User: The target is a DUF3168 domain-containing protein from Klebsiella.

Target sequence: MHHVSFDFVATIVNCYTENDVPVIGIGDDPFEPEHYIVISQFIDDDENIDKSIGLQTHLAERELSAAIEKIILNVSQITIVIQKSKVADVGTECINIDLTNTRDQRPLLQEYLQTIFARSSVLIEYPQ

Starting binder: MKEIKLTLNVEGYSMEQEFDKDNPFAYEAVKRFQEKFDKLLKKKGIEVSDEFFKKKYEEFKKLRRQ

Structure prediction before any mutation:
Amino acid sequence: MHHVSFDFVATIVNCYTENDVPVIGIGDDPFEPEHYIVISQFIDDDENIDKSIGLQTHLAERELSAAIEKIILNVSQITIVIQKSKVADVGTECINIDLTNTRDQRPLLQEYLQTIFARSSVLIEYPQ
Amino acid sequence: MKEIKLTLNVEGYSMEQEFDKDNPFAYEAVKRFQEKFDKLLKKKGIEVSDEFFKKKYEEFKKLRRQ
């Protein structure tokens, strides 16, 4: 069994509201990231909140709904674990992002994660 | 200017959004906007070519980089 992951170092974490939709962007350049993730929530289906949560990455620029299985957020890293059924579409099993250079954005990032995933089946773990 | 307005209009249906030129994830935002419009048109039974969306996306890229 092999484990496929992609790792990068963030230089920007941008949490904002876009037309009343919360958005998290994490990337390696403050103007045009080469490596990135974007997580957003569009509440269009009240019965399945997971389908309203979209993921875009540098590996899969088309927004994929319900693609995230688990998020692990610690003091210096965020890991996005991809749903097994979506691994082929995303191109990786997980994405590990070094947050050491964006520590000032950690409180806002955590707030946005809690907001986007509040009623979601996605597990968010906060190890030390 | 810091804001770029993109308007999509097909067969009387329209959708419009402003994008922050300085947002590092502006291209990703445009992709989401276009996909939302495409979904709306498909619900109405309207199929739009990939070339229409590609042309609008390239238009946005030029405006952002000027």

All structures and binding outcomes here are computational predictions, and none has been measured.

What does K21E+K36I do to the binder in the first trial?

Advisor: It is predicted to impair binding severely. Binder K21, in a loop, only grazes target F31, and K36, in helix 1, has no lasting contact, yet the variant cannot be placed reliably on the target. The contacts don't explain this, and the starting binder remains the working design.

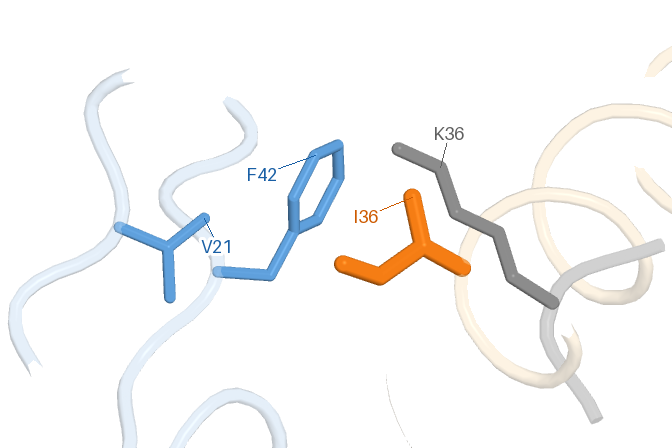
K36I near target V21 and F42, with the old side chain in gray, the new one in orange and target residues in blue. Only one of the repeated predictions is pictured each time, with dashes for its possible hydrogen bonds; the text counts only contacts that most of the models share.

User: What about F25W+R65L?

Advisor: Predicted binding is much weaker, with no dependable pose. Binder F25, in helix 1, lies across target I12, N14, G25, I26, G27, P33 and V38, while R65, in helix 2, forms a salt bridge with target E32. Glycines let a flat ring sit close to the backbone, where tryptophan may be too large, and leucine cannot form a salt bridge. Either mutation could be responsible.

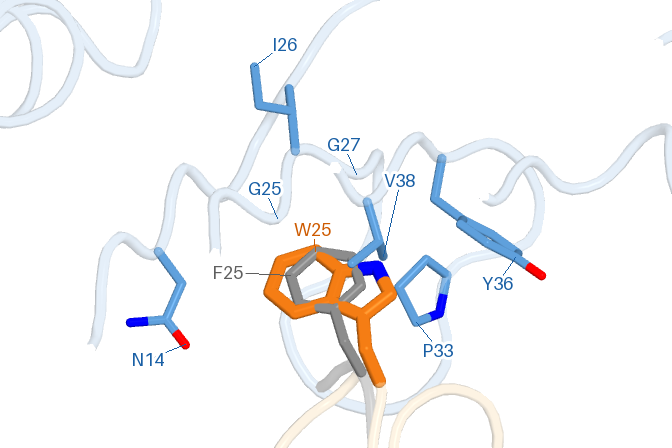
F25W among target N14, G25, I26, G27, P33, Y36 and V38.

User: How does Q17L+D22E fare?

Advisor: It scores below the working design. Binder Q17, in strand 2, hydrogen-bonds to target N19, whereas leucine simply rests against target E18. Loop position 22 makes no stable contact with either side chain. Trading a polar bond for a hydrocarbon beside an acid is a plausible cost.

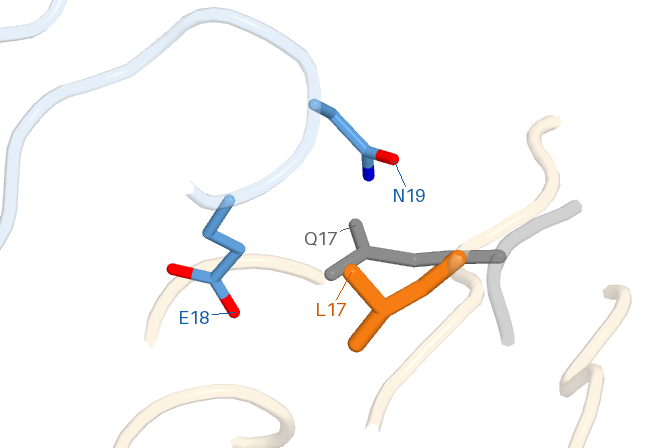
Q17L beside target E18 and N19.

User: And P24L+E28Y, both in helix 1?

Advisor: The pair comes out far behind in the prediction, and its placement is uncertain. Binder P24 nestles against target P30, F31 and P33. Binder E28 lies against target Y36, V38 and Q56, with a hydrogen bond to Y36 and a backbone-mediated one to Q56. Both replacements are bulkier, so crowding at either site is possible.

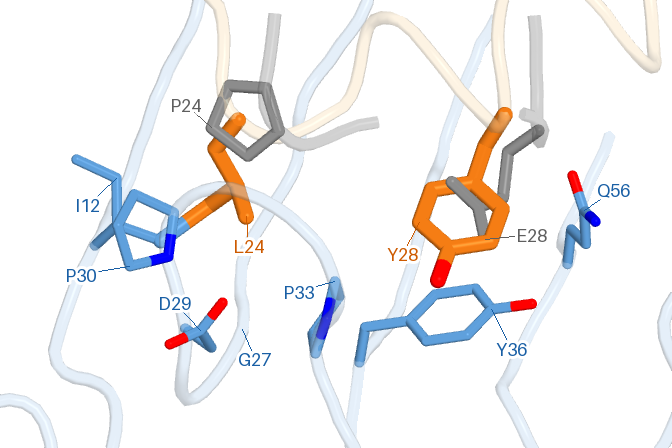
P24L+E28Y with target I12, G27, D29, P30, P33, Y36 and Q56.

User: What happens with E28Q+R64K?

Advisor: This is predicted to improve binding, and it becomes the working design. Binder Q28 still touches target Y36 and V38 and keeps the backbone bond to Q56, but loses the hydrogen bond to Y36. In helix 2, R64 leans on target F31 and bonds to its backbone, while K64 hardly reaches it. Binder Q17 also loses its bond to target N19. Lost contacts don't explain a gain, but removing a negative charge from a partly hydrophobic patch on an acidic target might.

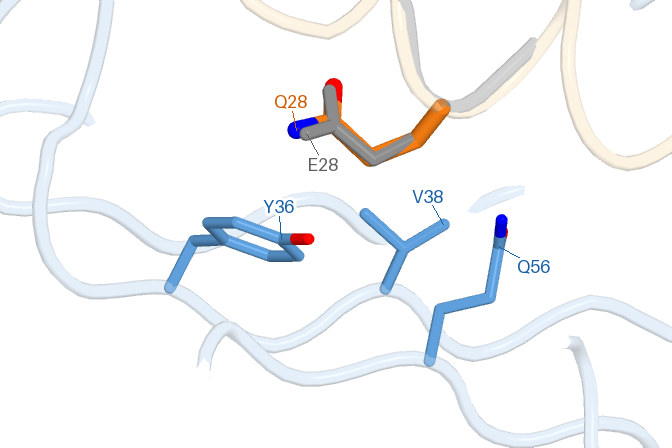
E28Q against target Y36, V38 and Q56.

User: What does M1S+E35Q do?

Advisor: It is predicted to boost binding, so both mutations are carried forward. Binder position 1 stays clear of the target. In helix 1, E35 forms a salt bridge with target R62 but sits near the like charge of E63. Q35 gives up the bridge, rests against both residues and keeps the hydrogen bond to the E63 backbone. Binder P24 also gains contact with target I12. Relief of repulsion is a likely reason, though Q35 is not tried alone.

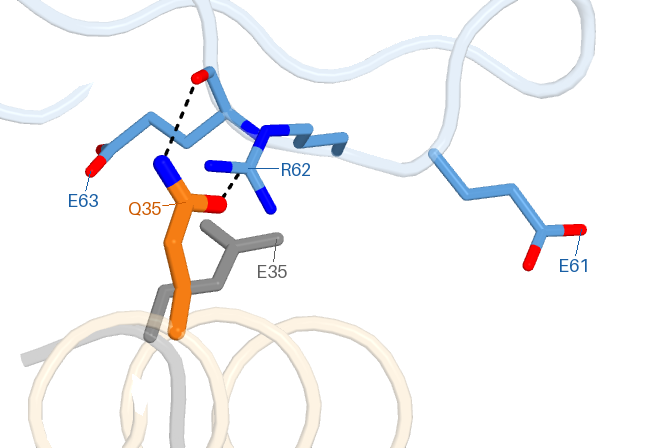
E35Q beside target E61, R62 and E63.

User: How about Q17M+P24F?

Advisor: Predicted binding falls sharply, and no trustworthy pose emerges. Binder Q17 now hydrogen-bonds to target E18, which methionine is poorly suited to do. Phenylalanine must also fit where the compact P24 meets target I12, P30, F31 and P33, and it may lack the room.

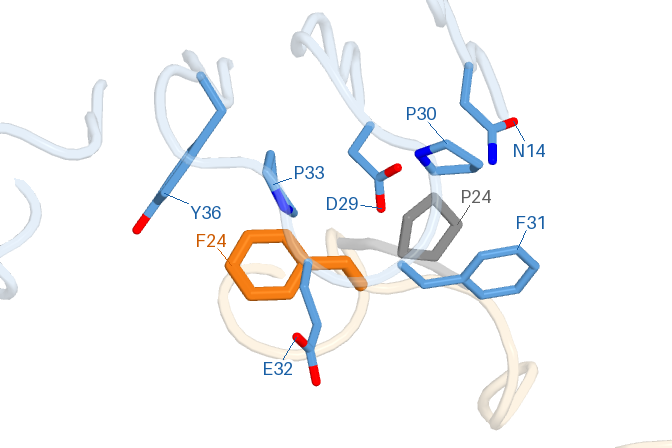
P24F with target N14, D29, P30, F31, E32, P33 and Y36.

User: And P24A+R32I?

Advisor: That scores far below the working design. Binder A24 keeps target F31 and P33 but loses I12 and P30. Binder R32, in helix 1, forms a salt bridge with target E18 and a hydrogen bond to Q56, whereas I32 only leans on V38 and E63. Binder Y27 and R65 also lose their bonds to target E32, and Q28 its backbone bond to Q56. New contacts, from binder N23 to target N14 and binder K36 to target F42, apparently cannot compensate.

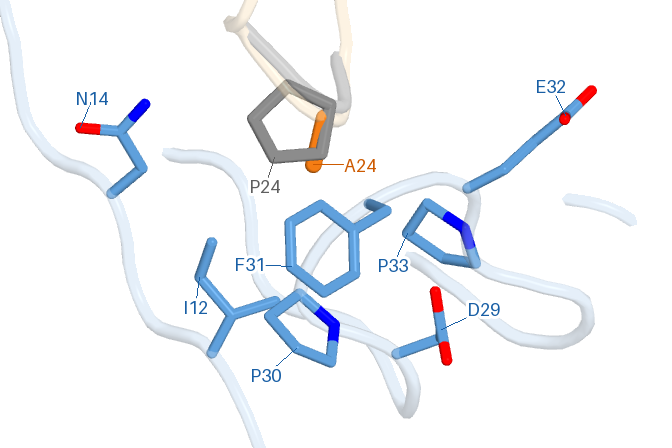
P24A with target I12, N14, D29, P30, F31, E32 and P33.

User: What comes of Q28E+R65Y?

Advisor: The variant comes out behind in the prediction. Binder E28 regains the hydrogen bond to target Y36, while Y65 replaces the salt bridge to target E32 with a hydrogen bond. Binder Y27 loses its own bond to that glutamate, and P24 loses target I12. Both mutations make the binder more negative, which probably suits this acidic surface poorly.

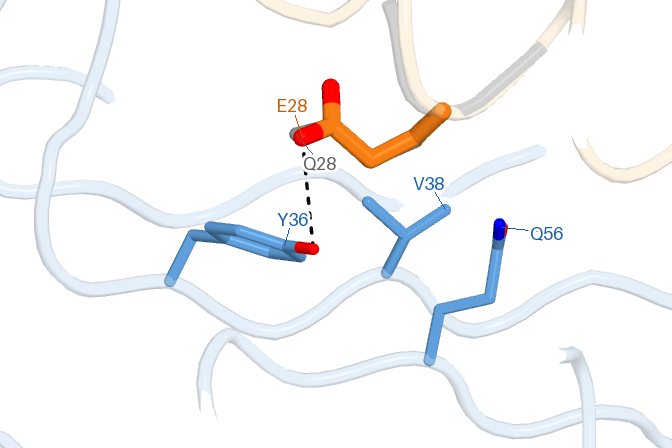
Q28E against target Y36, V38 and Q56.

User: What about Q28Y+Q35T?

Advisor: It is predicted to diminish binding greatly, leaving the pose unresolved. As in the earlier trial with tyrosine at binder position 28, the ring may crowd target Y36, V38 and Q56. Threonine, short and less comfortable in a helix, may also miss the contacts that binder Q35 makes with target R62 and E63.

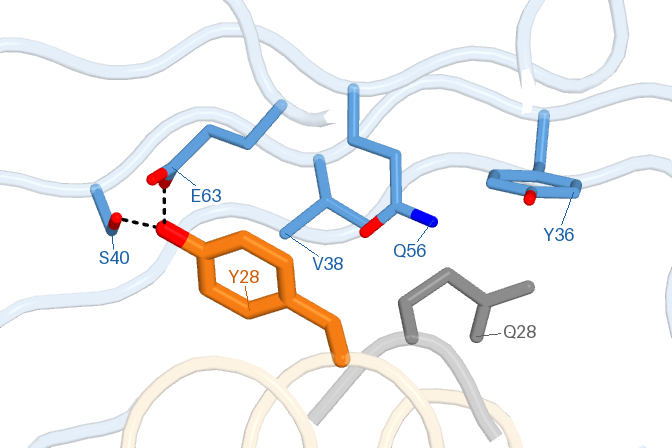
Q28Y with target Y36, V38, S40, Q56 and E63.

User: How does Q17R+Q28M do?

Advisor: It scores above the working design and takes its place. Binder R17 turns the hydrogen bond with target E18 into a salt bridge. M28 lies against target Y36 and V38 and retains the backbone bond to Q56. Binder N23 gains a hydrogen bond to target N14 and contact with Y16, while F25 loses target P33. A positive charge beside an acid and a flexible nonpolar chain on a hydrophobic patch both make chemical sense, but their shares cannot be separated.

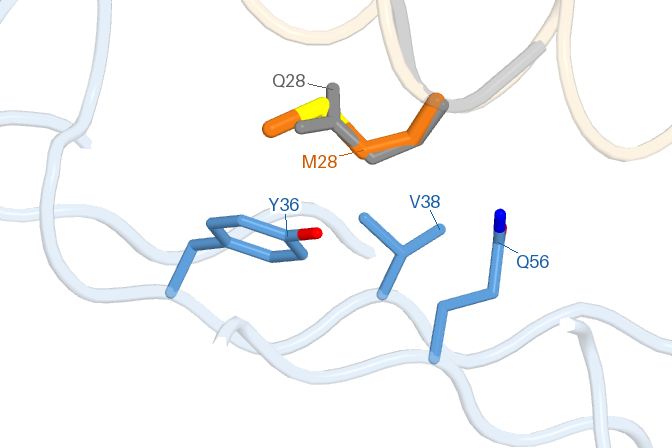
Q28M against target Y36, V38 and Q56.

User: And F25L+Q35N?

Advisor: Predicted binding is far weaker, and the binder shifts. Its L25 touches only target I12 and N14, giving up G25, I26, G27 and V38. N35 keeps the bond to the target's E63 backbone but loses R62. In the new pose, binder Y27 meets target F31 and P33, while N23 lets go of target N14 and Y16. Leucine seems unable to cover the surface that the ring does, though the shorter N35 may contribute.

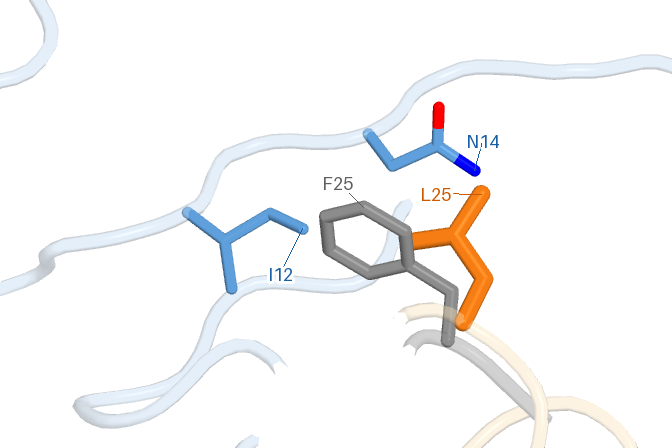
F25L by target I12 and N14, with the old binder laid onto the new pose.

User: What does M28Q+R32Y do?

Advisor: It is predicted to impair binding heavily. Binder Q28 makes the same contacts as methionine. Y32 lies against target S40, F42 and E63 and bonds to the F42 backbone, abandoning arginine's salt bridge with E18 and hydrogen bond to Q56. Since earlier working designs accommodate Q28, losing the arginine is the likelier main cause.

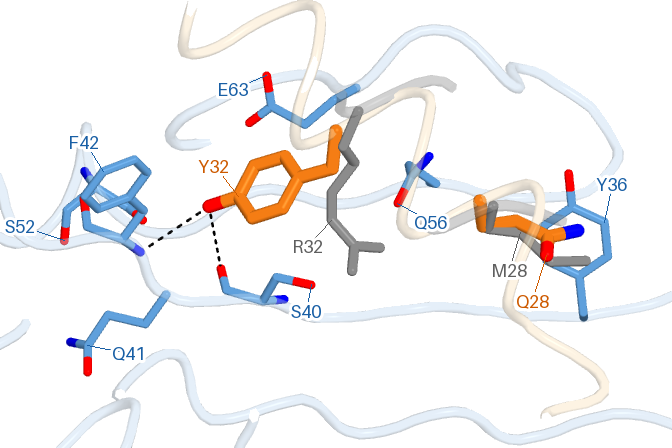
M28Q+R32Y with target Y36, S40, F42, Q56 and E63.

User: How does N23R+Q35N fare?

Advisor: It lands far behind in the prediction, with a shifted pose. Binder N23, in the loop before helix 1, bonds to target N14 and touches Y16, but R23 merely brushes target F31. N35 again loses target R62. It gains a hydrogen bond to target Q56, while binder M28 and R32 lose theirs. Arginine may be too long for its site, or asparagine too short for its own.

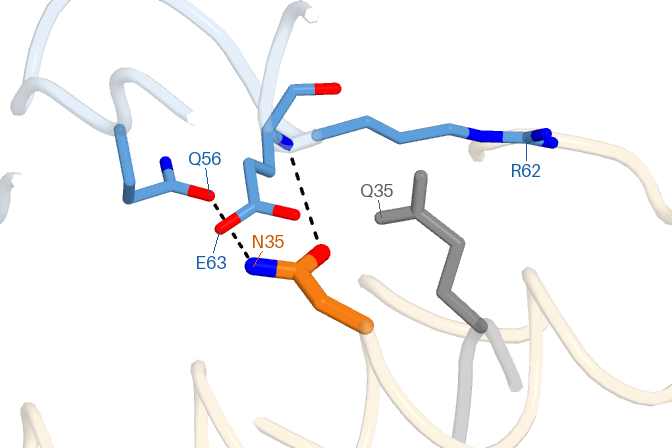
Q35N with target Q56, R62 and E63.

User: What about N23L+K39Q?

Advisor: This scores well below the working design, and the binder has no reliable placement. Leucine's side chain cannot reproduce the hydrogen bond from binder N23 to target N14. K39, in helix 1, has no persistent contact, so position 23 is the stronger suspect, although the lost positive charge could matter too.

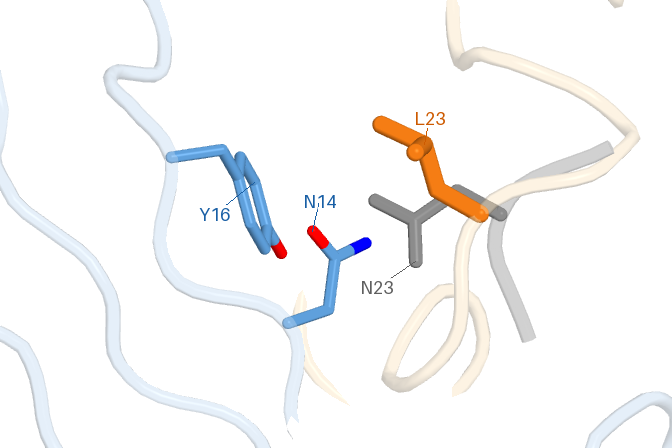
N23L near target N14 and Y16, with the variant laid onto the earlier design's pose.

User: And Y27N+R65N?

Advisor: Predicted binding is weaker. Binder Y27, in helix 1, and R65 both lie against target E32, with a hydrogen bond and a salt bridge respectively. Neither asparagine holds a contact with the target, presumably because both are too short. Binder F25 regains target P33, but the pair is not kept.

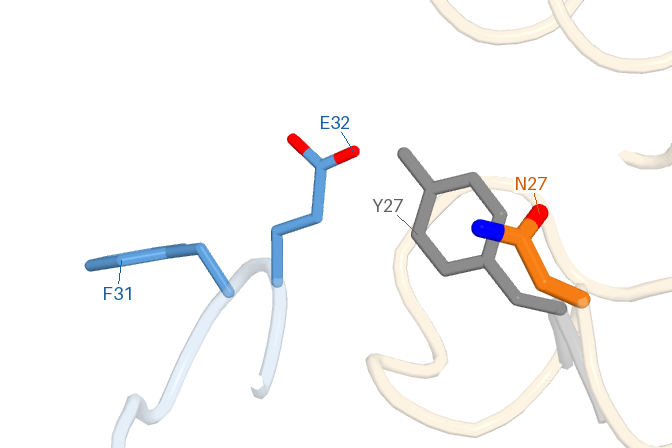
Y27N near target F31 and E32.

User: What happens with M28F+R32E?

Advisor: It is predicted to diminish binding drastically, with no credible pose. Glutamate at binder position 32 would put a negative charge near target E18 and E63, where arginine supplies a positive one. Phenylalanine at 28 may also be too rigid and bulky beside target Y36 and V38. The working design is unchanged.

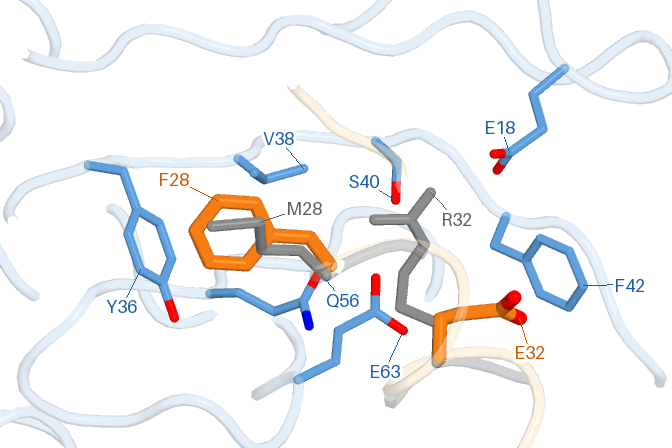
M28F+R32E with target E18, Y36, V38, Q56 and E63, the variant laid onto the earlier design's pose.

User: Which design is best overall?

Advisor: The one carrying M1S+Q17R+E28M+E35Q+R64K relative to the start. Its predicted binding is much stronger than the starting binder's, and its interface is modelled with confidence.

Final binder: SKEIKLTLNVEGYSMEREFDKDNPFAYMAVKRFQQKFDKLLKKKGIEVSDEFFKKKYEEFKKLKRQ

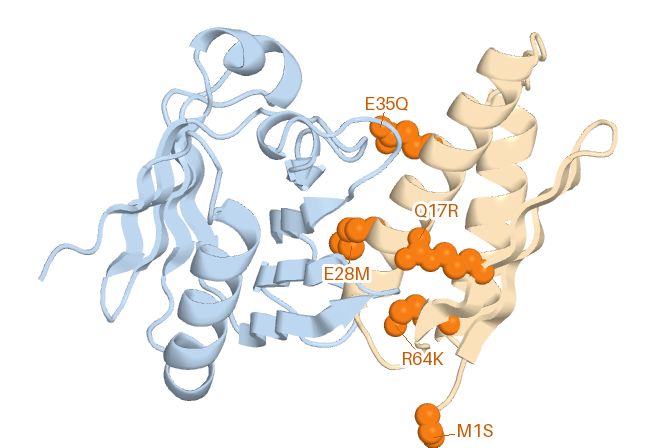
The whole final complex, with the target in pale blue, the binder in pale orange and the side chains that differ from the start as orange spheres.

User: What does this target want from a binder?

Advisor: The predictions favor a closely fitted nonpolar center on helix 1. That means a compact proline at binder position 24 against target I12, P30, F31 and P33, phenylalanine at 25 over the target's G25 to G27 strand, and a flexible, uncharged chain such as methionine at 28 against target Y36 and V38.

Around that center, they favor long, positive side chains facing the target's acids: binder R17 and R32 at target E18, binder R65 at target E32, and binder K31, which is never varied, at target E61. Hydrogen bonds complete the interface, from binder N23 to target N14, binder Y27 to target E32, and a neutral binder Q35 to the target's E63 backbone.

The predictions argue against resizing binder positions 24 and 25, aromatic rings at 28, acids at 28, 32 or 35, shorter side chains at 27 or 35, and replacing N23, R32 or R65. Because every trial pairs two mutations, each single-position preference is an inference.